# Substitutions in a nanobody against a Kaistia phage tail assembly chaperone

The target is a phage tail assembly chaperone from Kaistia.

Target sequence: MATREDPDEATRFVWDAFWCLTTDRPVGFATGPIPWTAIDRFAIRHRLDDADSFERFHALIRAMDSTYLDHLEREREKARKDQPHNGNA

Starting nanobody, numbered sequentially along its chain: QVQLQESGGGLVQPGGSLRLSCAASGTSVSILALGWYRQAPGKERELVASIFAGDVTIYAESVEGRFTISRDNVKNTLYLQMNSLKPEDTAMYYCRDIFSGSWGQGTQVTVSS

The predicted pose of the binder on its target:
């Protein structure tokens, strides 16, 4: 990985952050959103510590996460409908 | 499963503009994480713009202020408005449904004098 700043590195940072944070979701019957505390901790460790930088980062992660959760729900619905023995009776 | 079809590429002079379209079918663009990627000769494919629910957008710094990603939910189409084009914007441009991984086939943009 390149160690210097360039425009594609900034875009890659946000996406890498999202995928890194997705492992912190609450586990249970349904997939939950990335917790605010995980987003906050990630931001602090990466020097997004002024209010404007954090709010922008948090808003981006929340929008990506909302879209991703909707995608997972659609995949869950597709898999349920494609189960010929259990779901298709 | 979403199917994606790009159009609108072409040859343009530096400083010119183009609008790329990506027609989607199978799923509404309003609920997808969609992106425009580009691949210049000899380079890896890179994400240049993406859009999420609520019209939240992310741009690569190399195109910020010049490119605008948008979508039309009625026509089920993703757009990339490219202004102030430079020779370094020359690439094959692809649209993608980012979370499903589906790609369009690409449309060529060439910026040359």
């Amino acid at each position: 990985m390149a160690t210097r700043e360039d425009p594609d590195e900034a875009t890659r940072f946000v996406w890498d952050a999202f995928w890194c944070l997705t492992t912190d979701r609450p586990v249970g019957f349904a997939t939950g959103p990335i917790p605010w505390t995980a987003i906050d901790r990630f931001a602090i460790r990466h020097r997004l510590d002024d209010a404007d930088s954090f709010e922008r980062f948090h808003a981006l992660i929340r929008a990506m996460d909302s879209t991703y959760l909707d995608h997972l729900e659609r995949e869950r619905e597709k898999a349920r409908k494609d189960q010929p023995h259990n779901g298709n009776a | 499963q979403v199917q994606l079809q790009e159009s609108g590429g072409g040859l343009v002079q530096p400083g010119g503009s183009l609008r790329l379209s990506c027609a989607a079918s199978g799923t509404s663009v309003s609920i997808l994480a969609l992106g425009w990627y580009r691949q210049a000769p000899g380079k890896e494919r890179e994400l240049v713009a993406s859009i999420f629910a609520g019209d939240v957008t992310i741009y690569a710094e190399s195109v910020e202020g010049r490119f605008t990603i948008s979508r039309d939910n009625v026509k089920n189409t993703l757009y990339l408005q490219m202004n102030s084009l430079k020779p370094e914007d020359t690439a094959m441009y692809y649209c993608r449904d980012i979370f499903s991984g589906s790609w369009g086939q690409g449309t060529q943009v060439t910026v040359s004098s």

All structures and binding effects here are computed, not measured.

## The nanobody's loops at target W15 and T67

Is A33->V + F52->L + F99->L neutral for binding, given that nanobody A33 grazes target T67, F52 rests on target W15, A63 and M64, and F99 nestles among target W15, F18, W19, T67, Y68 and H71?

No, it is predicted to be highly detrimental, and no reliable pose emerges. Leucine may be too small to replace these aromatic rings. The starting design remains the template, meaning the best design so far.

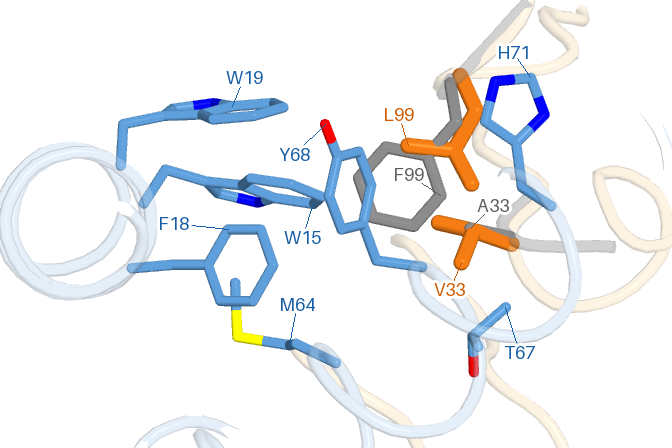
F99->L and A33->V are overlaid on the template's pose near target W15, F18 and T67, with old side chains gray, new ones orange and target residues blue. In every panel, a dashed line is a polar contact in that particular model; some don't hold up in repeat predictions, and the text doesn't count them.

Is T27->S + L32->Y + F52->I deleterious, where T27 and L32 brush target R74 and T67 respectively, and F52 covers target W15, A63 and M64?

Yes, severely so in the prediction, which cannot place the nanobody with confidence. Branched isoleucine may fit poorly where a flat ring lay, although the bulky tyrosine could also interfere.

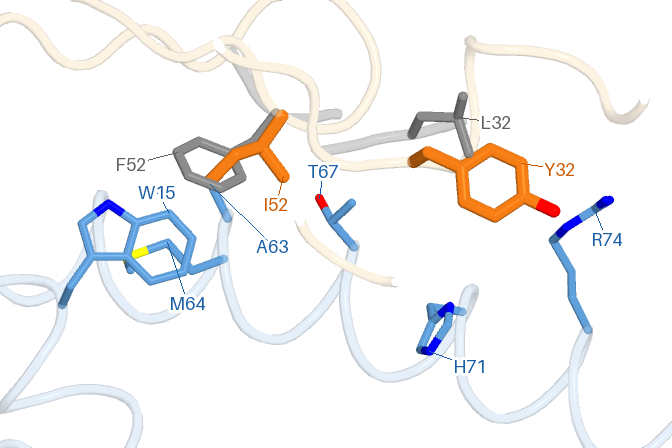
F52->I and L32->Y are laid onto the template's pose beside target W15, M64 and T67.

With S50 skimming target W15, F52 against target W15, A63 and M64, and S100 just reaching target H71, how well does the nanobody bind after S50->H + F52->Y + S100->R?

Probably less well than before. R100 gains a salt bridge to target E75, but H50 makes no lasting contact, and Y52 keeps target A63 and M64 while losing W15. The lost packing may outweigh the new charge pair.

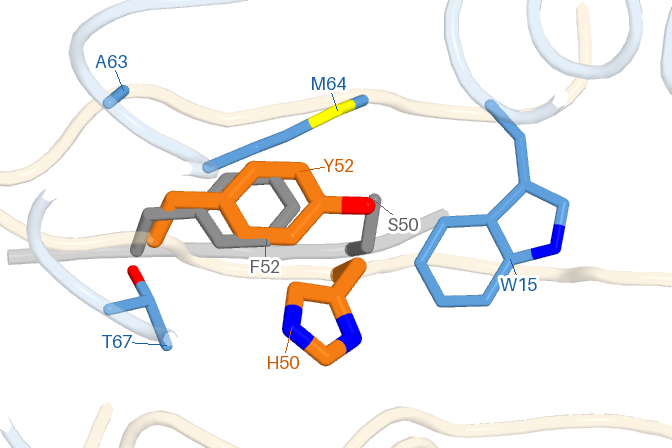
F52->Y and S50->H appear with target W15, A63 and M64.

What does A53->Y + I98->R + F99->L do to an interface where A53 has a backbone hydrogen bond to target T67, I98 leans on target W15, and F99 fills the aromatic patch around it?

It greatly loosens the predicted interaction, leaving no dependable pose. Putting a charge against tryptophan while shrinking the neighboring phenylalanine plausibly spoils the hydrophobic fit.

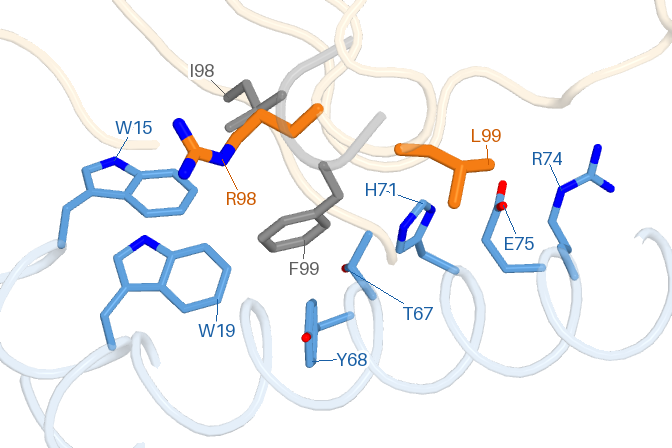
F99->L and I98->R are superimposed on the template's pose near target W15, W19 and H71.

Which direction does binding move with just F52->L + F99->L, replacing the rings that share target W15?

Sharply downward, by prediction, with no convincing pose. This pair is damaging even without A33->V, suggesting that hydrophobicity cannot make up for aromatic size and shape. Each substitution's share remains unknown.

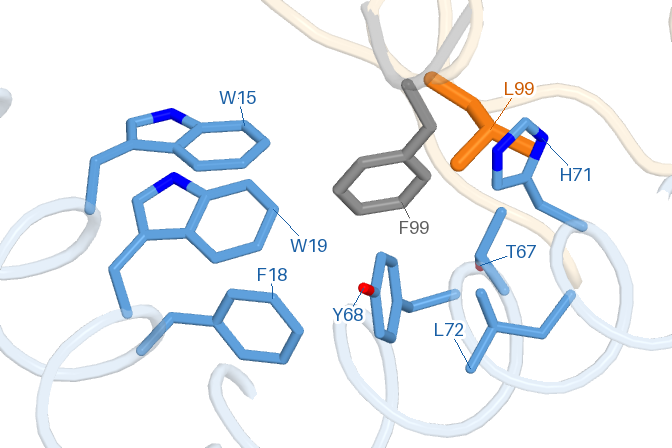
F99->L is set on the template's pose among target W15, F18, W19 and Y68.

Would S28->I + A33->G + F52->L leave binding unaffected, given that S28 has no stable contact, A33 grazes target T67, and F52 lies on target W15, A63 and M64?

No, predicted binding drops steeply and the pose becomes uncertain. Keeping F99 is not enough. The missing ring at 52 is the likeliest cause, though it is not tested alone.

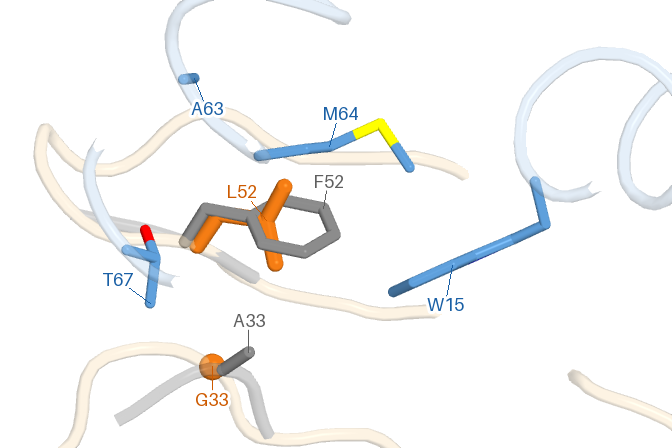
F52->L and A33->G are overlaid on the template's pose by target W15, A63, M64 and T67.

## The flanks at target T11 and R74, and the patch between

Is T27->E + I58->L + I98->L a neutral change, where T27 brushes target R74, I58 contacts target L60, and I98 contacts target W15?

No, it is predicted to be beneficial, and this variant becomes the template. E27 forms a salt bridge with target R74, L58 reaches target T11 and V14 as well as L60, and L98 stays on target W15. The charge pair, leucine's different branching or both may explain the gain.

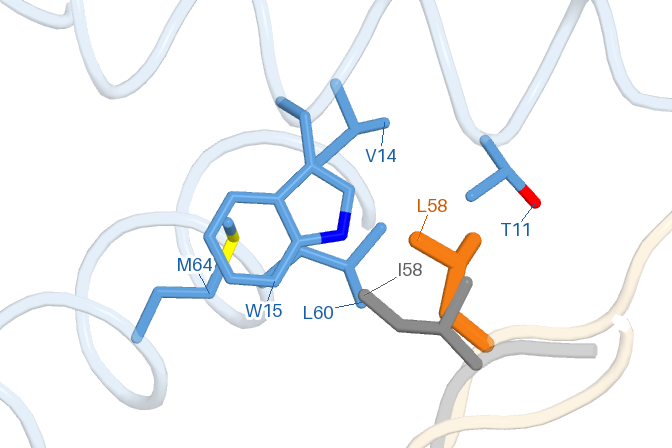
I58->L is shown with target T11, V14 and L60.

Is A33->S + S50->W + F99->T deleterious, with A33 now resting on target T67, S50 skimming target W15, and F99 seated in the target's aromatic patch?

Yes, the computed loss is large, and no trustworthy pose results. Small, polar threonine probably cannot cover what phenylalanine does, and tryptophan at 50 may add crowding.

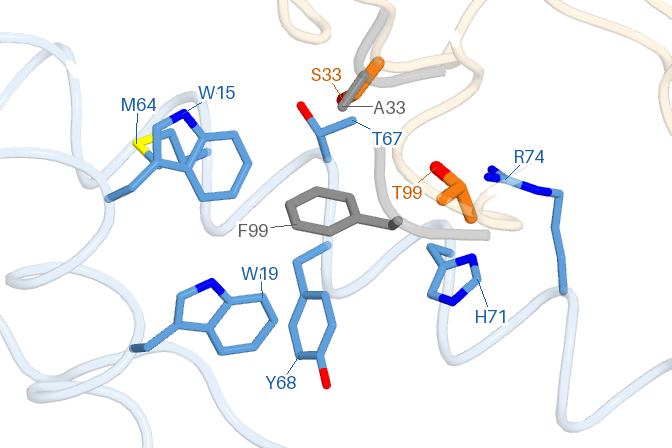
F99->T and A33->S are laid onto the template's pose near target W15, W19 and T67.

How well does the nanobody bind after F52->L + A53->M + F99->M, when both phenylalanines meet the hydrophobic surface around target W15 and A53 has a backbone hydrogen bond to target T67?

Probably far less well, and in a different pose. M53 takes over target W15, F18, M64, T67 and Y68, L52 meets target V14, W15 and M64, and M99 retains only W15. Flexible aliphatic chains seem to be poor substitutes for the rings, even when they find new contacts.

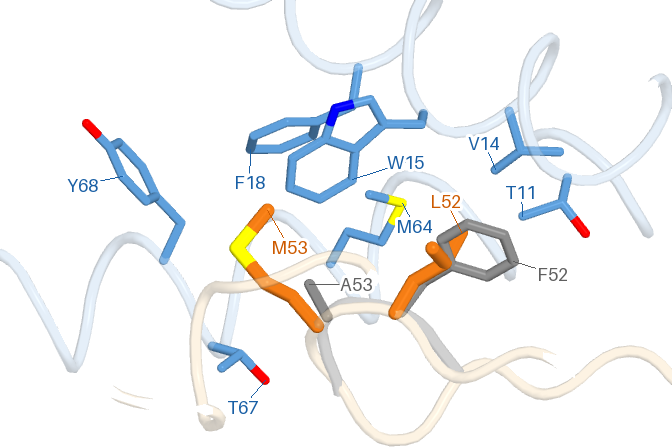
A53->M and F52->L appear near target V14, W15, F18 and M64, with the old nanobody laid onto the new pose.

What does L32->P + L98->N do, given that L32 lightly touches target T67 and R74 while L98 lies against target W15?

It loosens the modelled interaction greatly. P32 still grazes T67 and N98 still meets W15, but nanobody E27 and I31 lose target R74, and A33 loses its packing against target T67. Nanobody E61 picks up target P7, while E46 approaches the like-charged target D8. Proline may reshape CDR1, and polar asparagine may suit tryptophan less well than leucine does.

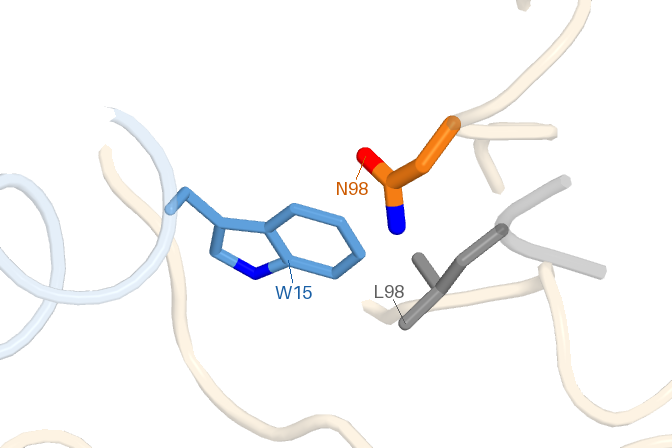
L98->N is shown beside target W15.

Which way does binding move with I31->D + Y59->N + F99->T, where I31 leans on target R74, Y59 has a backbone hydrogen bond to target T11, and F99 occupies the aromatic patch?

Far downward in the prediction, with no reliable pose. Aspartate could in principle pair with target R74, but losing the ring at 99 probably overwhelms any such benefit.

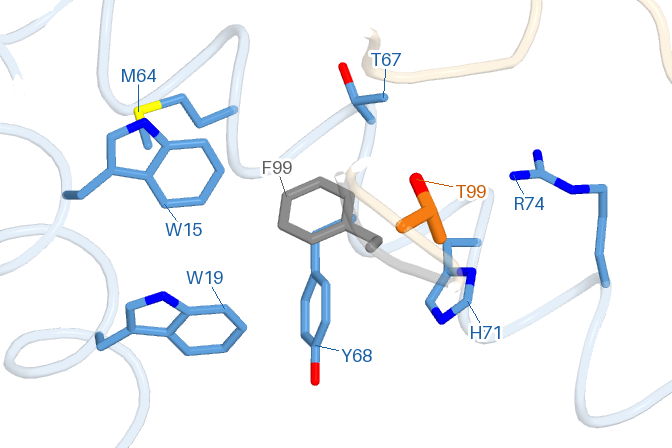
F99->T is superimposed on the template's pose among target W15, W19, Y68 and H71.

## CDR2 and the target helix around T67

Is it true that A53->K + Y59->D would leave binding unaffected, since A53 and Y59 engage target T67 and T11, respectively, through backbone hydrogen bonds?

No, binding is predicted to rise, and both substitutions enter the template. K53 keeps the backbone bond, lies along target T67 and D70, hydrogen bonds to S66 and forms a salt bridge with D70. D59 only grazes target T11, and nanobody E46 comes near the like-charged target D8. Lysine's reach and charge therefore look like the source of the gain, though no variant isolates them.

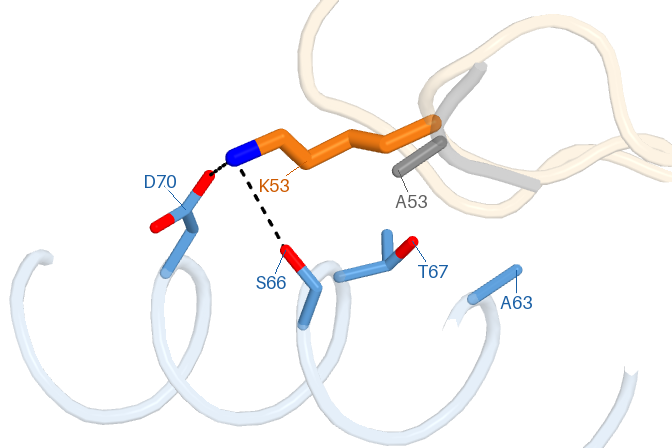
A53->K appears with target S66, T67 and D70.

Is F52->Y + L98->P neutral, when both old residues touch target W15 and F52 also covers target A63 and M64?

No, it is computed to be detrimental. Y52 keeps those contacts and adds a hydrogen bond to W15, which P98 also still touches. However, nanobody L47 shifts from target W15 to T11, and K53 loses its packing against target D70. The hydroxyl or the rigid proline may nudge the interface out of its preferred fit.

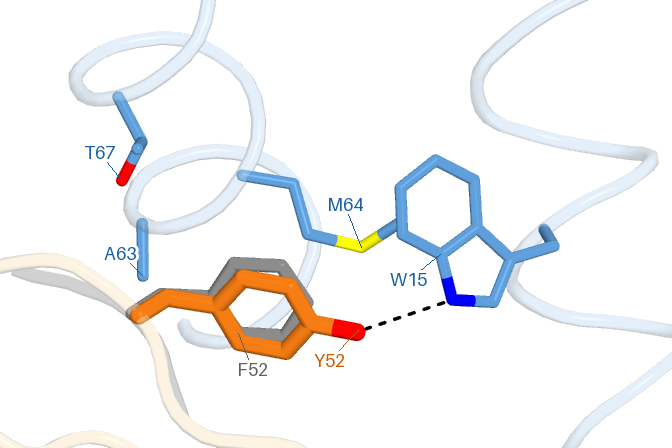
F52->Y is shown against target W15, A63 and M64.

Is A33->G + K53->G + S100->T deleterious, with A33 on target T67, K53 engaging target S66, T67 and D70, and S100 brushing target H71?

Yes, the predicted penalty is large. G53 retains only the backbone bond to T67, G33 scarcely reaches that residue, and T100 has no stable contact. Nanobody E27 and I31 lose target R74 and L47 trades target W15 for T11, although F52 gains target T67. Removing the lysine side chain probably matters, and the glycines may also slacken the loops.

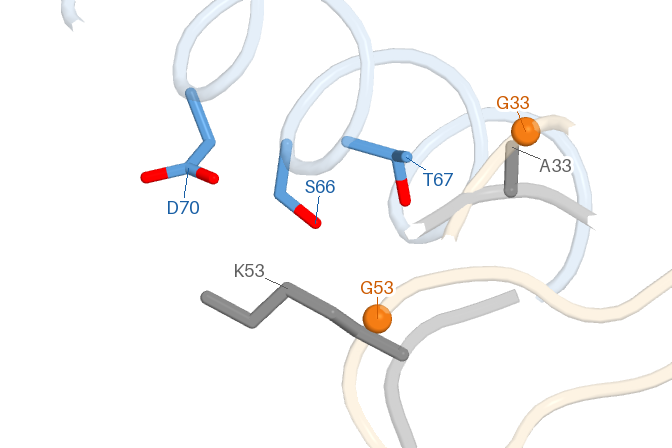
K53->G and A33->G appear beside target S66, T67 and D70.

## CDR1 at target R74, and the hydrophobic contacts beyond

After E27->T + I31->T + A33->G, how well does the nanobody bind, given that E27 has a salt bridge to target R74, I31 leans on that arginine, and A33 rests on target T67?

Probably better than before, so this variant becomes the template. T27 lies against R74 and T31 hydrogen bonds to it. G33 only skims target T67, which F52 now contacts, while nanobody L47 leaves target W15. Short polar side chains may suit this arginine, and glycine may let F52 settle closer, but the credit cannot be divided.

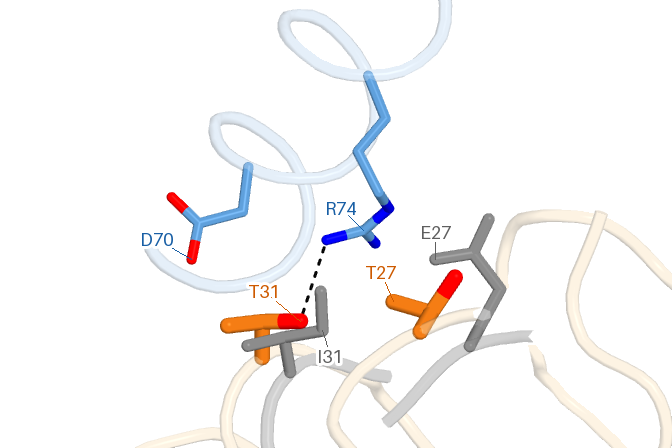
I31->T and E27->T are shown with target D70 and R74.

What does T31->I + F52->A + F99->L do, where T31 hydrogen bonds to target R74, F52 spans target W15, A63, M64 and T67, and F99 fills the aromatic patch?

It drastically weakens the expected interaction, and the nanobody finds no settled pose. Earlier templates tolerate isoleucine at 31, which points to the missing rings as the main problem.

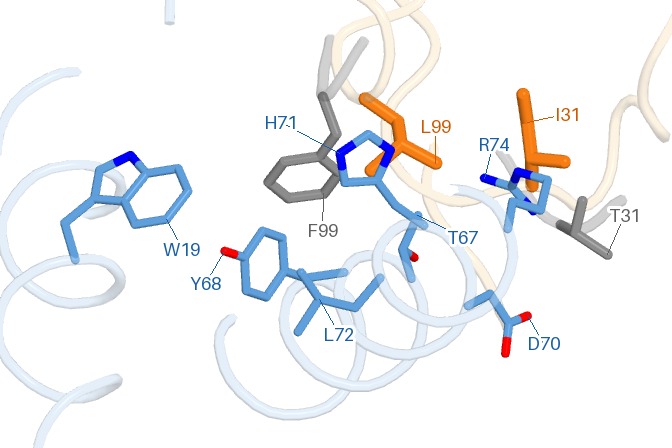
F99->L and T31->I are overlaid on the template's pose near target W19, Y68, H71 and R74.

Which direction does binding move with T27->Q + T31->Q + L58->T, when both threonines engage target R74 and L58 sits against target T11, V14 and L60?

Downward, according to the prediction, so the template stands. Q27 merely brushes R74, and Q31 grazes target T67, D70 and R74. T58 touches and hydrogen bonds to target T11 but gives up V14 and L60. Target T11 also gains packing from nanobody L47 and a backbone hydrogen bond with D59, apparently too little to offset the losses on both flanks.

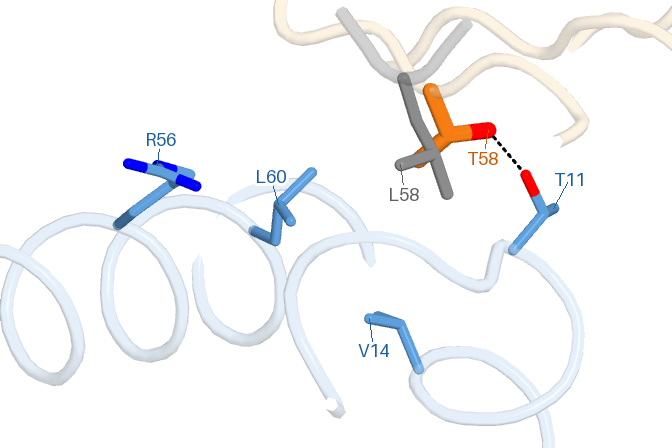
L58->T appears with target T11, V14 and L60.

## The interface as a whole

The best design carries I31->T + A33->G + A53->K + I58->L + Y59->D + I98->L, with position 27 back at its original threonine. It is predicted to bind far better than the starting nanobody, and its interface is modelled with confidence.

Final sequence: QVQLQESGGGLVQPGGSLRLSCAASGTSVSTLGLGWYRQAPGKERELVASIFKGDVTLDAESVEGRFTISRDNVKNTLYLQMNSLKPEDTAMYYCRDLFSGSWGQGTQVTVSS

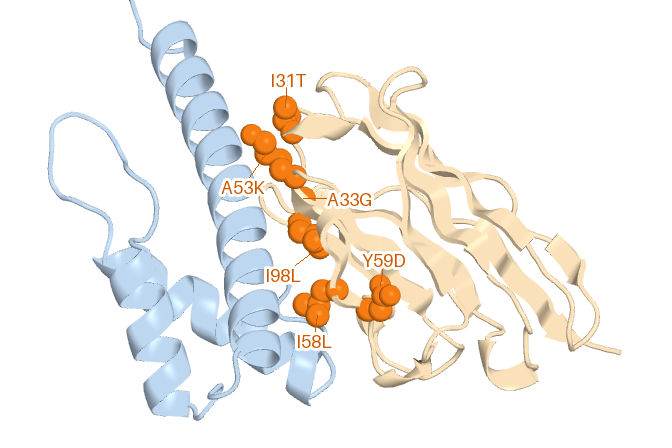
The final complex shows the target in pale blue and the nanobody in pale orange, with side chains that differ from the start as orange spheres.

What does this target want from a binder?

The predictions favor phenylalanine at both 52 and 99. F52 covers target W15, A63, M64 and T67, while F99 sits among target W15, F18, W19, T67, Y68 and H71. Every variant replacing either fares worse, although neither is ever changed alone. Aliphatic side chains extend this core, with L98 on target W15, V56 on target L60 and A63, and L58 on target T11, V14 and L60.

At the polar edge, the predictions favor lysine at 53, long enough to reach target S66 and D70, and compact threonines at 27 and 31 against target R74. Glycine at 33 and aspartate at 59 are tolerated, without evidence that either helps by itself.

The predictions disfavor variants that shrink the aromatic rings, put tyrosine at 52, introduce proline at 32 or 98, strip the side chain from 53, or make 58 or 98 polar, though each of these comes with other substitutions. A new salt bridge or hydrogen bond does not appear to repay lost hydrophobic packing at the core.